# Substitutions in a nanobody designed against an FtsK domain-containing protein

The target is an FtsK domain-containing protein from *Microbacterium*.

Target sequence: MATIQDLNKTLAAYGYAIIATPDADDAAKALTRAAESYLVRGDDVRVIDGASTGSFDGLVEQGAALATTAHAANRVIDQLTVELSHRRKRIGAQSWADMPKSTRPDRIVVFVDAYETITQSSIGRRLRLAEKAANIAGQGAAVGVFLVGFMRTVKPEQVSGGIAA

Starting nanobody (VHH), numbered sequentially along the chain: EVQLLESGGGLVQPGGSLRLSCAASGRTISDYDMAWFRQAPGKERELVSEIRTSGYIFYADSVKGRFTISRDNSKNTLYLQMNSLKPEDTAVYYCNAFRIRKGSSDDYWGQGTLVTVSS

This is the structural model for those sequences.
């Protein structure tokens, strides 16, 4: 099982990560530790509490933004979709990773707990959250936007670019 | 920091109209994605309509063509004009103000106003 400290390597190599953590409490702890590591760097950390557990309220006090419903998650994802388009225009053909820190936009890291729960919910399917989130995962790293999804169950064919449990 | 107070609910016959108001205090609503949600007894709360800071407006299919969302920034008030009301529109209607950005997440709700559509 890949560890959470390999997350930066995974994001650099694949642009996103899907992490299998069957136990909800272990997932919350792992997500929190990972989010804190980006927060201390001054990164823009956004957390989607996909099962509405309430486990991430403490991260708000540390500077994270939090969404706890499928509608709030959709608003976050839609905002990021617009941001990707804006950043692509702004940085042109450059890769975000190759830009000088003085000129590149902030790193945004979006953590999605219970990824399959929220994307497969009735509201999540109606809003096409899975498709939108996949676009963030596939297109975002080039402009400094990274998605980290936590799943309670990962089938072998669903693991891509990520750290398997 | 943002308080939302809905008003304008009541009892109305099918085919009738109501205008809901949501008065905001504490912060200017022009900085927020504003929305109306509703919840009928025994059902999940559902999004009715939304007006985003970008100007994008959304309507649920069940209300499209009958309901109109608007805001008056000078009065810091969100509105929902509800025409051609049907019994299935009966619900508690909630005002919502949402804003998320680096270091800040705001998700404010009013206490709701009851709309009853019945003969």
């Amino acid at each position: 099982m890949a560890t959470i400290q390999d997350l930066n390597k995974t994001l650099a190599a694949y642009g996103y990560a899907i992490i299998a953590t069957p136990d909800a409490d272990d997932a919350a702890k792992a997500l929190t530790r990972a989010a804190e590591s980006y927060l201390v760097r001054g990164d823009d950390v956004r957390v989607i509490d996909g099962a509405s557990t309430g486990s991430f309220d403490g991260l708000v006090e540390q500077g994270a933004a939090l969404a706890t419903t499928a509608h709030a998650a959709n608003r976050v994802i839609d905002q990021l979709t617009v941001e990707l388009s804006h950043r692509r225009k702004r940085i042109g053909a450059q890769s975000w990773a190759d830009m000088p820190k003085s000129t590149r936009p902030d790193r945004i890291v979006v953590f999605v707990d219970a990824y399959e729960t929220i994307t497969q919910s009735s509201i999540g399917r109606r809003l096409r959250l899975a498709e939108k989130a996949a676009n963030i995962a596939g297109q975002g790293a080039a402009v400094g936007v990274f998605l980290v999804g936590f799943m309670r169950t990962v089938k072998p064919e669903q693991v891509s670019g990520g750290i398997a449990a | 920091e943002v308080q939302l107070l809905e008003s304008g609910g009541g009892l109305v016959q099918p085919g009738g109209s109501l205008r809901l108001s949501c008065a905001a205090s504490g912060r200017t609503i022009s900085d927020y994605d504003m929305a109306w949600f509703r919840q009928a007894p025994g059902k999940e709360r559902e999004l009715v309509s939304e007006i985003r800071t970008s100007g994008y407006i959304f309507y649920a299919d069940s209300v499209k063509g009958r309901f109109t969302i608007s805001r008056d920034n000078s009065k810091n008030t969100l509105y929902l004009q509800m025409n051609s009301l049907k019994p299935e529109d009966t619900a508690v209607y909630y005002c919502n103000a949402f804003r998320i950005r680096k270091g800040s997440s705001d998700d404010y709700w009013g206490q709701g106003t009851l709309v009853t559509v019945s003969s």

All structures, and all gains, losses and neutral outcomes described here, are computed rather than measured.

## CDR1, CDR2 and CDR3 around target A65 and R75

The first variant makes the binder substitutions A35V, R101K and S104N. A35, in CDR1, grazes target R75, while in CDR3, R101 lightly contacts target R46 and A65, and S104 brushes A65. The variant scores below the starting nanobody, which remains the working design. The new residues keep the same marginal contacts, leaving the decline unexplained.

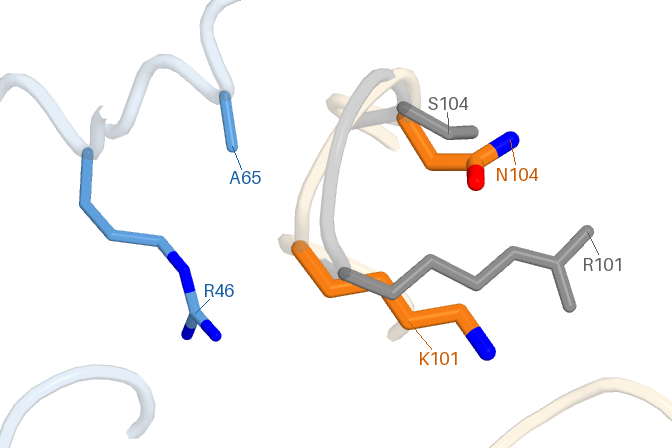
Binder R101K and S104N near target R46 and A65, with old side chains in gray, new ones in orange and target residues in blue. In every panel, a dashed line is a polar contact in that particular model; a bond that most other predictions lack is treated as absent in the text.

A35Q is next combined with I100L and K102Y. Binder A35 lies by target R75, and I100 rests against target A65 and V76. Binder K102 hydrogen-bonds to the target G42 backbone, lies along D44 and forms a salt bridge with target D106. The predicted effect is strongly negative, and the variant cannot be placed reliably on the target. Removing a positive charge from an acidic patch is a plausible cause, although the other substitutions may contribute.

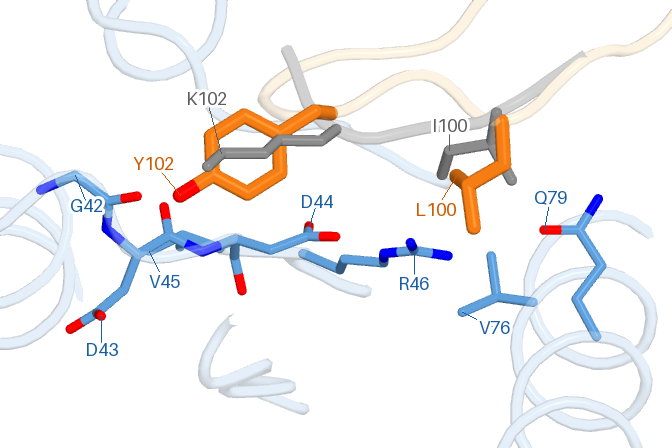
K102Y and I100L overlaid on the earlier design's pose, with target G42 through R46, V76 and Q79.

E50S, made alone, replaces the CDR2 glutamate that forms a salt bridge with target R75. This variant is predicted to bind much more weakly and has no dependable binding orientation. Serine is short and uncharged, so loss of the ion pair is the likely reason.

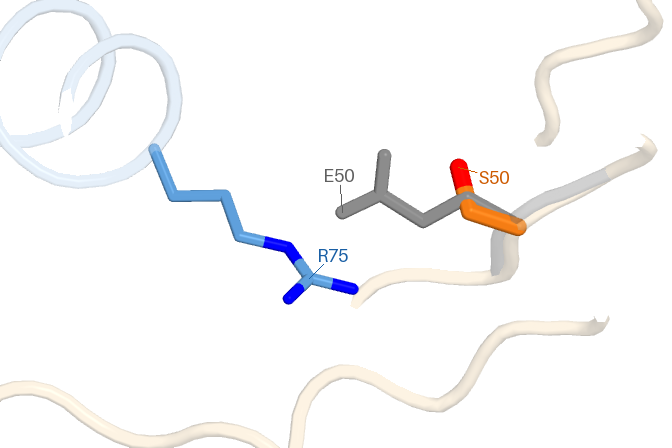
E50S overlaid on the earlier design's pose, with target R75.

## The target strand at A65–A67 and the helix at D78

R52F, S105L and D106E are introduced together. Binder R52 forms a salt bridge with target D78, S105 contacts target A65 and L66 and hydrogen-bonds to the L66 backbone, and the binder's D106 has no persistent partner. The modelled interface improves, and all three substitutions enter the working design.

F52 now lies against target D78 and V82, L105 meets target A67, and E106 stays free. Binder F98 shifts from target A72 to V76, and I100 gains target R46. Added nonpolar contact may outweigh both the lost polar bonds and a new like-charge approach between binder E50 and target D78.

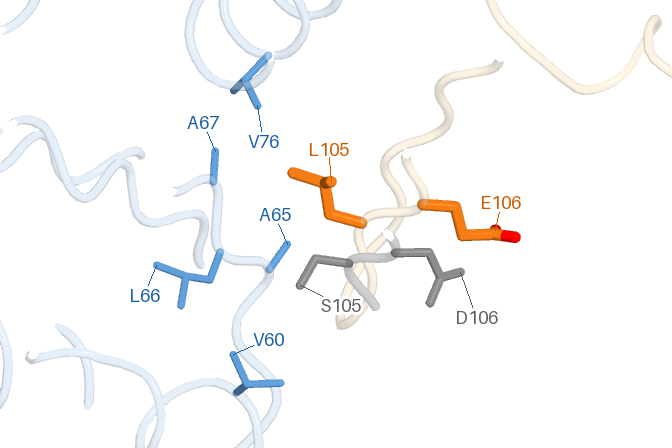
Binder S105L and D106E with target V60, A65, L66, A67 and V76.

Another variant carries A35Q, E50D and G103Y. Binder A35 skims target R75, E50 pairs with that arginine close to D78, and G103 sits loosely beside target G63, A64 and A65. It scores far below the working design, and its placement is uncertain. Aspartate may be too short to preserve the salt bridge, or the larger residues at 35 and 103 may not fit.

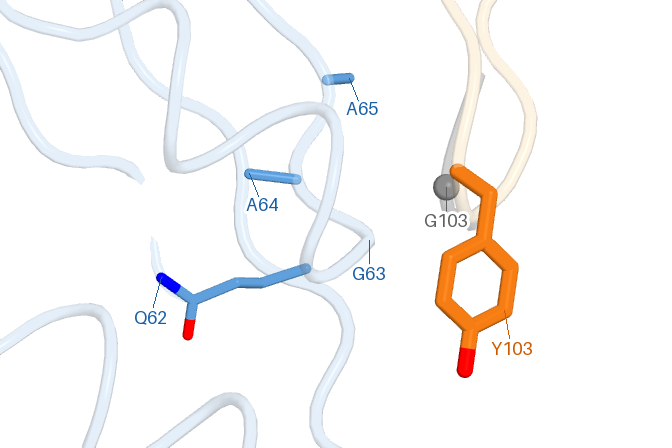
G103Y with target Q62, G63, A64 and A65.

L105F exchanges the binder leucine resting on target A67 for an aromatic residue. The modelled interface deteriorates sharply, and no reliable complex emerges. Because both serine and leucine are accommodated here, the rigid phenyl ring is probably too bulky for the site.

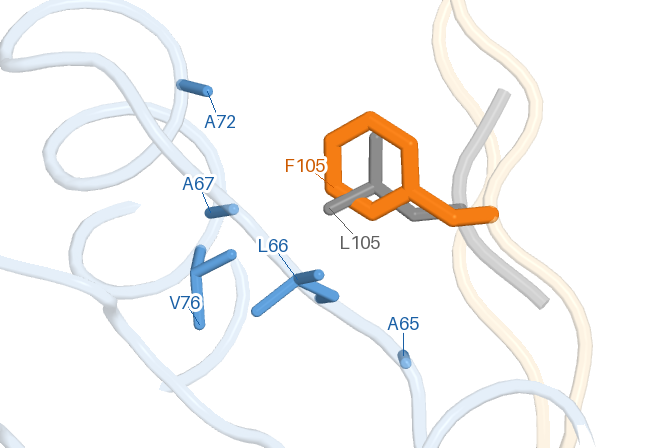
L105F with target A65, L66, A67, A72 and V76.

F52R and L105S restore starting residues, accompanied by E106F. Beforehand, binder F52 contacts target D78 and V82, L105 contacts target A67, and E106 has no regular partner. The predicted effect is negative, so the working design stands.

S105 recovers its hydrogen bond to the target L66 backbone, but R52 only grazes target D78, and F106 remains unengaged. Binder F98 returns from target V76 to A72, and binder D33 loses a backbone hydrogen bond to target R75, although E50 is relieved of its closeness to target D78. Since position 106 makes no lasting contact in any form, the result suggests that F52, L105 or both account for the earlier gain.

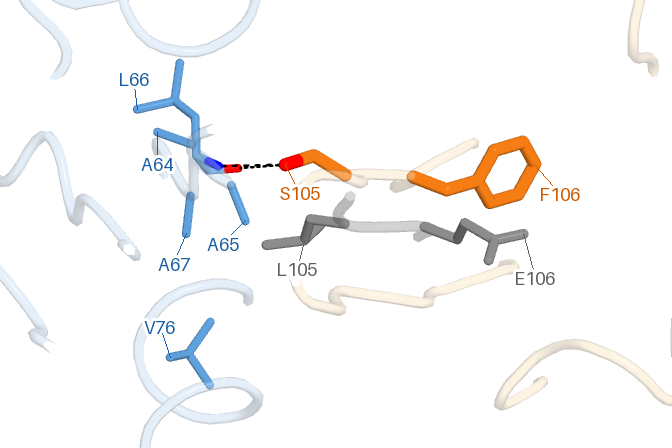
Binder L105S and E106F with target A64 through A67 and V76.

## CDR2 along the target helix from D78 to H86

F58L alters a CDR2 residue that has no sustained contact with the target. The variant is predicted to bind more tightly and becomes the working design. L58 just reaches target D78, and binder framework residue E44 gains contact with target I123. With so little direct contact, the benefit may be indirect, perhaps because a smaller side chain lets the nanobody settle differently.

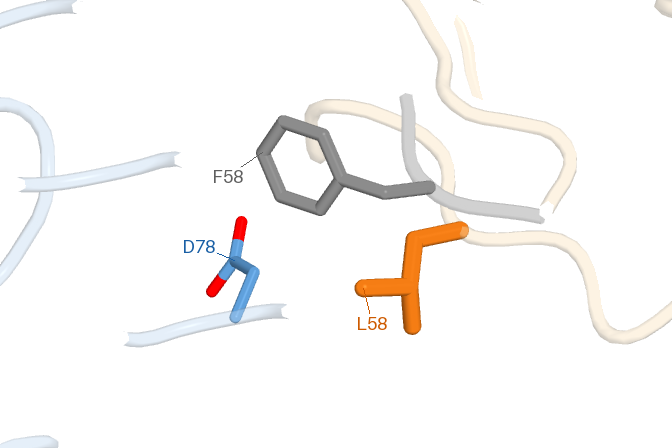
F58L with target D78.

D31N, T53S and Y56E follow as a group. Binder Y56 leans on target V82, whereas D31 and T53 make no consistent contact. This variant scores above the working design, and all three substitutions are carried forward. E56 hydrogen-bonds to target H86, N31 and S53 remain unengaged, and binder E44 loses a hydrogen bond to target S122. A carboxylate is a good partner for histidine, making E56 the likeliest contributor, although it is not tested alone.

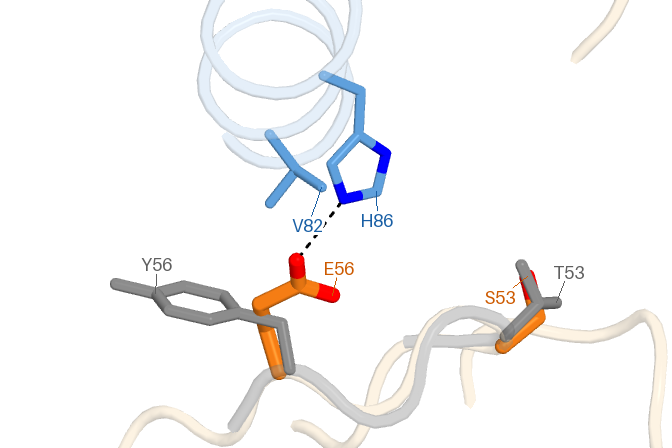
Y56E and T53S with target V82 and H86.

## CDR3 at the target loops and CDR2 at Q79

G103Q adds a side chain to the binder glycine whose backbone now hydrogen-bonds to that of target G63. Predicted binding is much weaker. Q103 still touches G63, but the backbone bond is gone. Glycine probably permits a close approach or a loop conformation that larger residues cannot match.

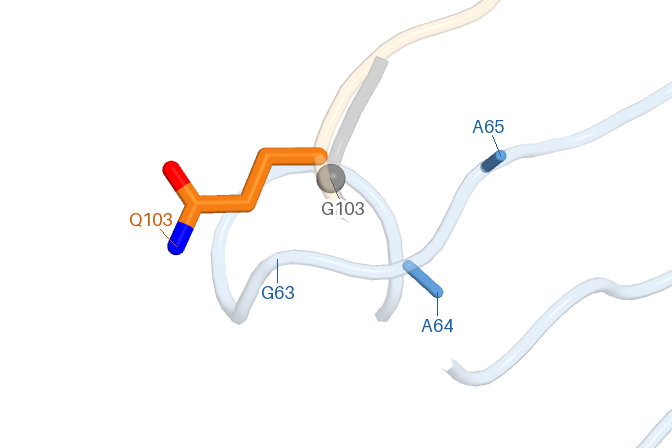
G103Q with target G63, A64 and A65.

The next combination is F52Y, I100V and D107N. Binder F52 spans target D78, Q79 and V82, I100 contacts target R46, A65, V76 and Q79, and D107 brushes target A72. The variant scores far below the working design.

Y52 retains only D78, the shorter V100 loses A65 and V76, and N107 has no stable partner. Binder E50 also loses packing against target D78, and E56 loses its bond to target H86. Reduced hydrophobic contact at both 52 and 100 could explain the drop, though their shares cannot be separated.

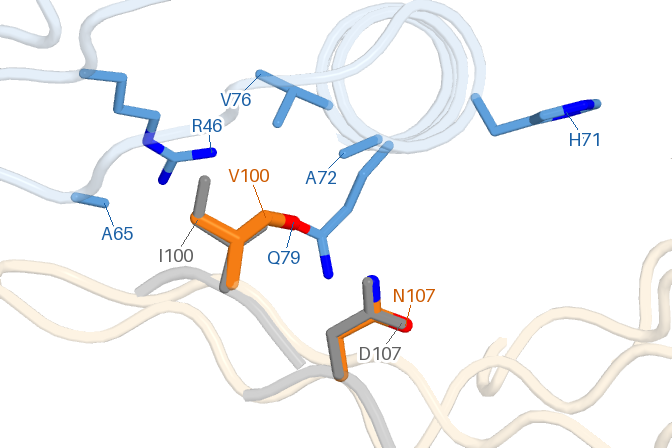
I100V and D107N with target R46, A65, H71, A72, V76 and Q79.

F52L changes only the binder ring that covers target D78, Q79 and V82. The modelled interface deteriorates, and F52 is retained. L52 keeps just V82, and binder E56 trades its bond to target H86 for contact with V82. New contacts from binder L58 to target D78 and from F98 to target A72 apparently do not compensate. The broad phenyl face seems to suit this stretch of helix better than a branched side chain.

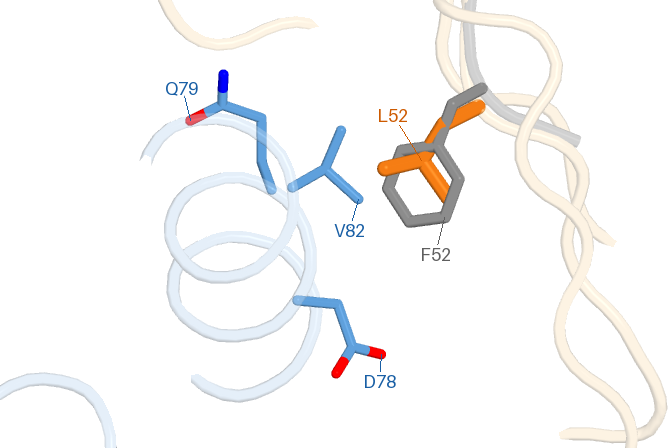
F52L with target D78, Q79 and V82.

M34W, G103A and L105G are then applied together. Binder M34 lightly touches target R75, G103 bonds to the target G63 backbone, and L105 sits against target A67. The predicted effect is strongly negative, with no trustworthy bound arrangement. Alanine may disturb the loop, glycine gives up leucine's nonpolar surface, and tryptophan may crowd a position that usually faces the nanobody core.

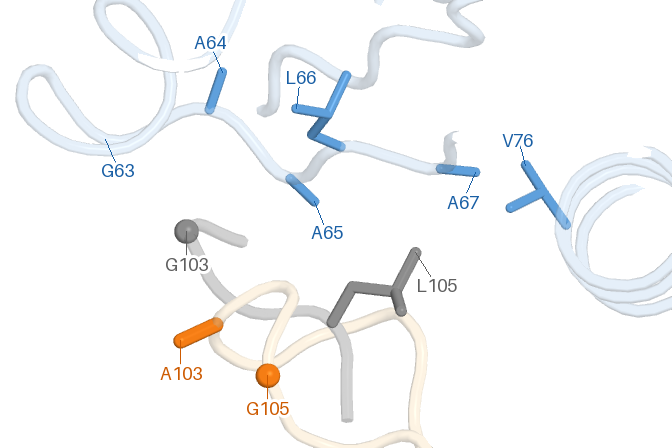
L105G and G103A overlaid on the earlier design's pose, with target G63 through A67 and V76.

A further variant contains A35W, K102L and G103H. Binder A35 borders target R75, K102 engages target G42, D44 and D106, and G103 holds the target G63 backbone. It is predicted to bind far more weakly, and its orientation is unresolved. Leucine cannot replace lysine's salt bridge, and enlarging positions 35 and 103 may add strain, but no single cause can be assigned.

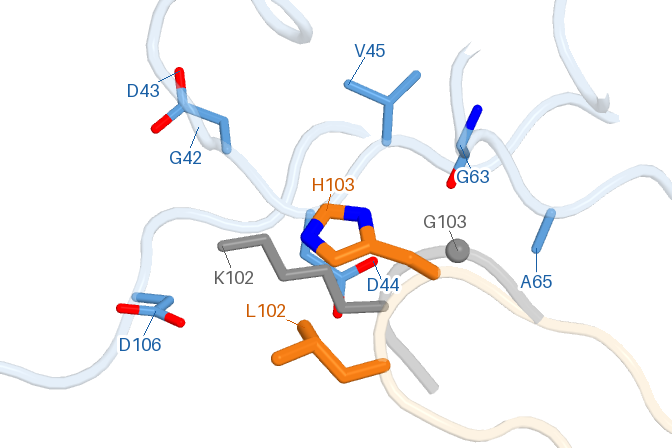
K102L and G103H with target G42 through V45, G63, A65 and D106.

S104N is tested alone, at a binder serine that only grazes target A65. The variant scores about level with the working design and is not adopted. N104 makes the same faint contact, and binder E56 gains contact with target V82. This side chain probably contributes little, which hints that the first variant's decline came from A35V or R101K, although the background differs.

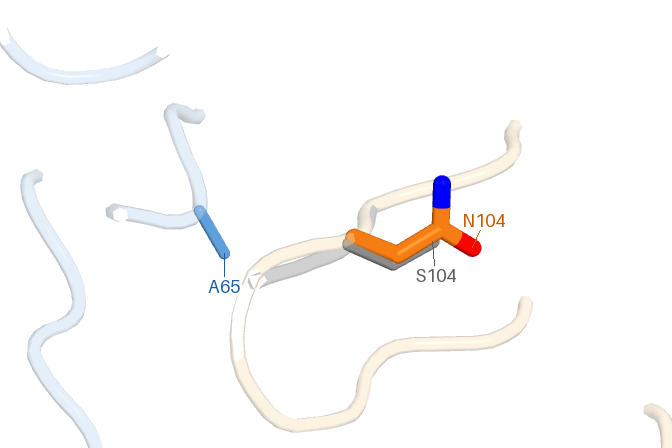
S104N with target A65.

## The interface as a whole

The best design carries D31N, R52F, T53S, Y56E, F58L, S105L and D106E. It scores far above the starting nanobody, and its interface is modelled with confidence.

Final sequence: EVQLLESGGGLVQPGGSLRLSCAASGRTISNYDMAWFRQAPGKERELVSEIFSSGEILYADSVKGRFTISRDNSKNTLYLQMNSLKPEDTAVYYCNAFRIRKGSLEDYWGQGTLVTVSS

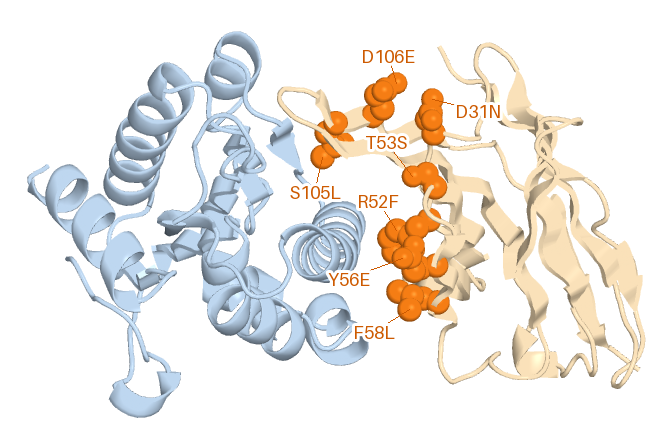
The final complex, with the target in pale blue, the binder in pale orange and side chains that differ from the start as orange spheres.

Along the target helix, the predictions favor glutamate at binder position 50 to pair with target R75, and phenylalanine at 52 to cover target D78, Q79 and V82. Leucine is preferred to phenylalanine at 58, and glutamate at 56 appears to suit target H86. Binder D33, N96 and F98 also surround R75, while framework residues F37, E44 and E46 meet target H71, I123 and R126, respectively, although none of these positions is varied.

In CDR3, the predictions favor glycine at 103 for backbone pairing with target G63. Combined variants also point to isoleucine at 100 against target A65 and V76, lysine at 102 for the acidic patch of target D44 and D106, and leucine at 105 against target A67. The predictions disfavor removing the charge at 50, replacing the phenyl ring at 52, adding a side chain at 103 or enlarging 105 to phenylalanine. Larger residues at 35 also look unfavorable, though they appear only alongside other substitutions.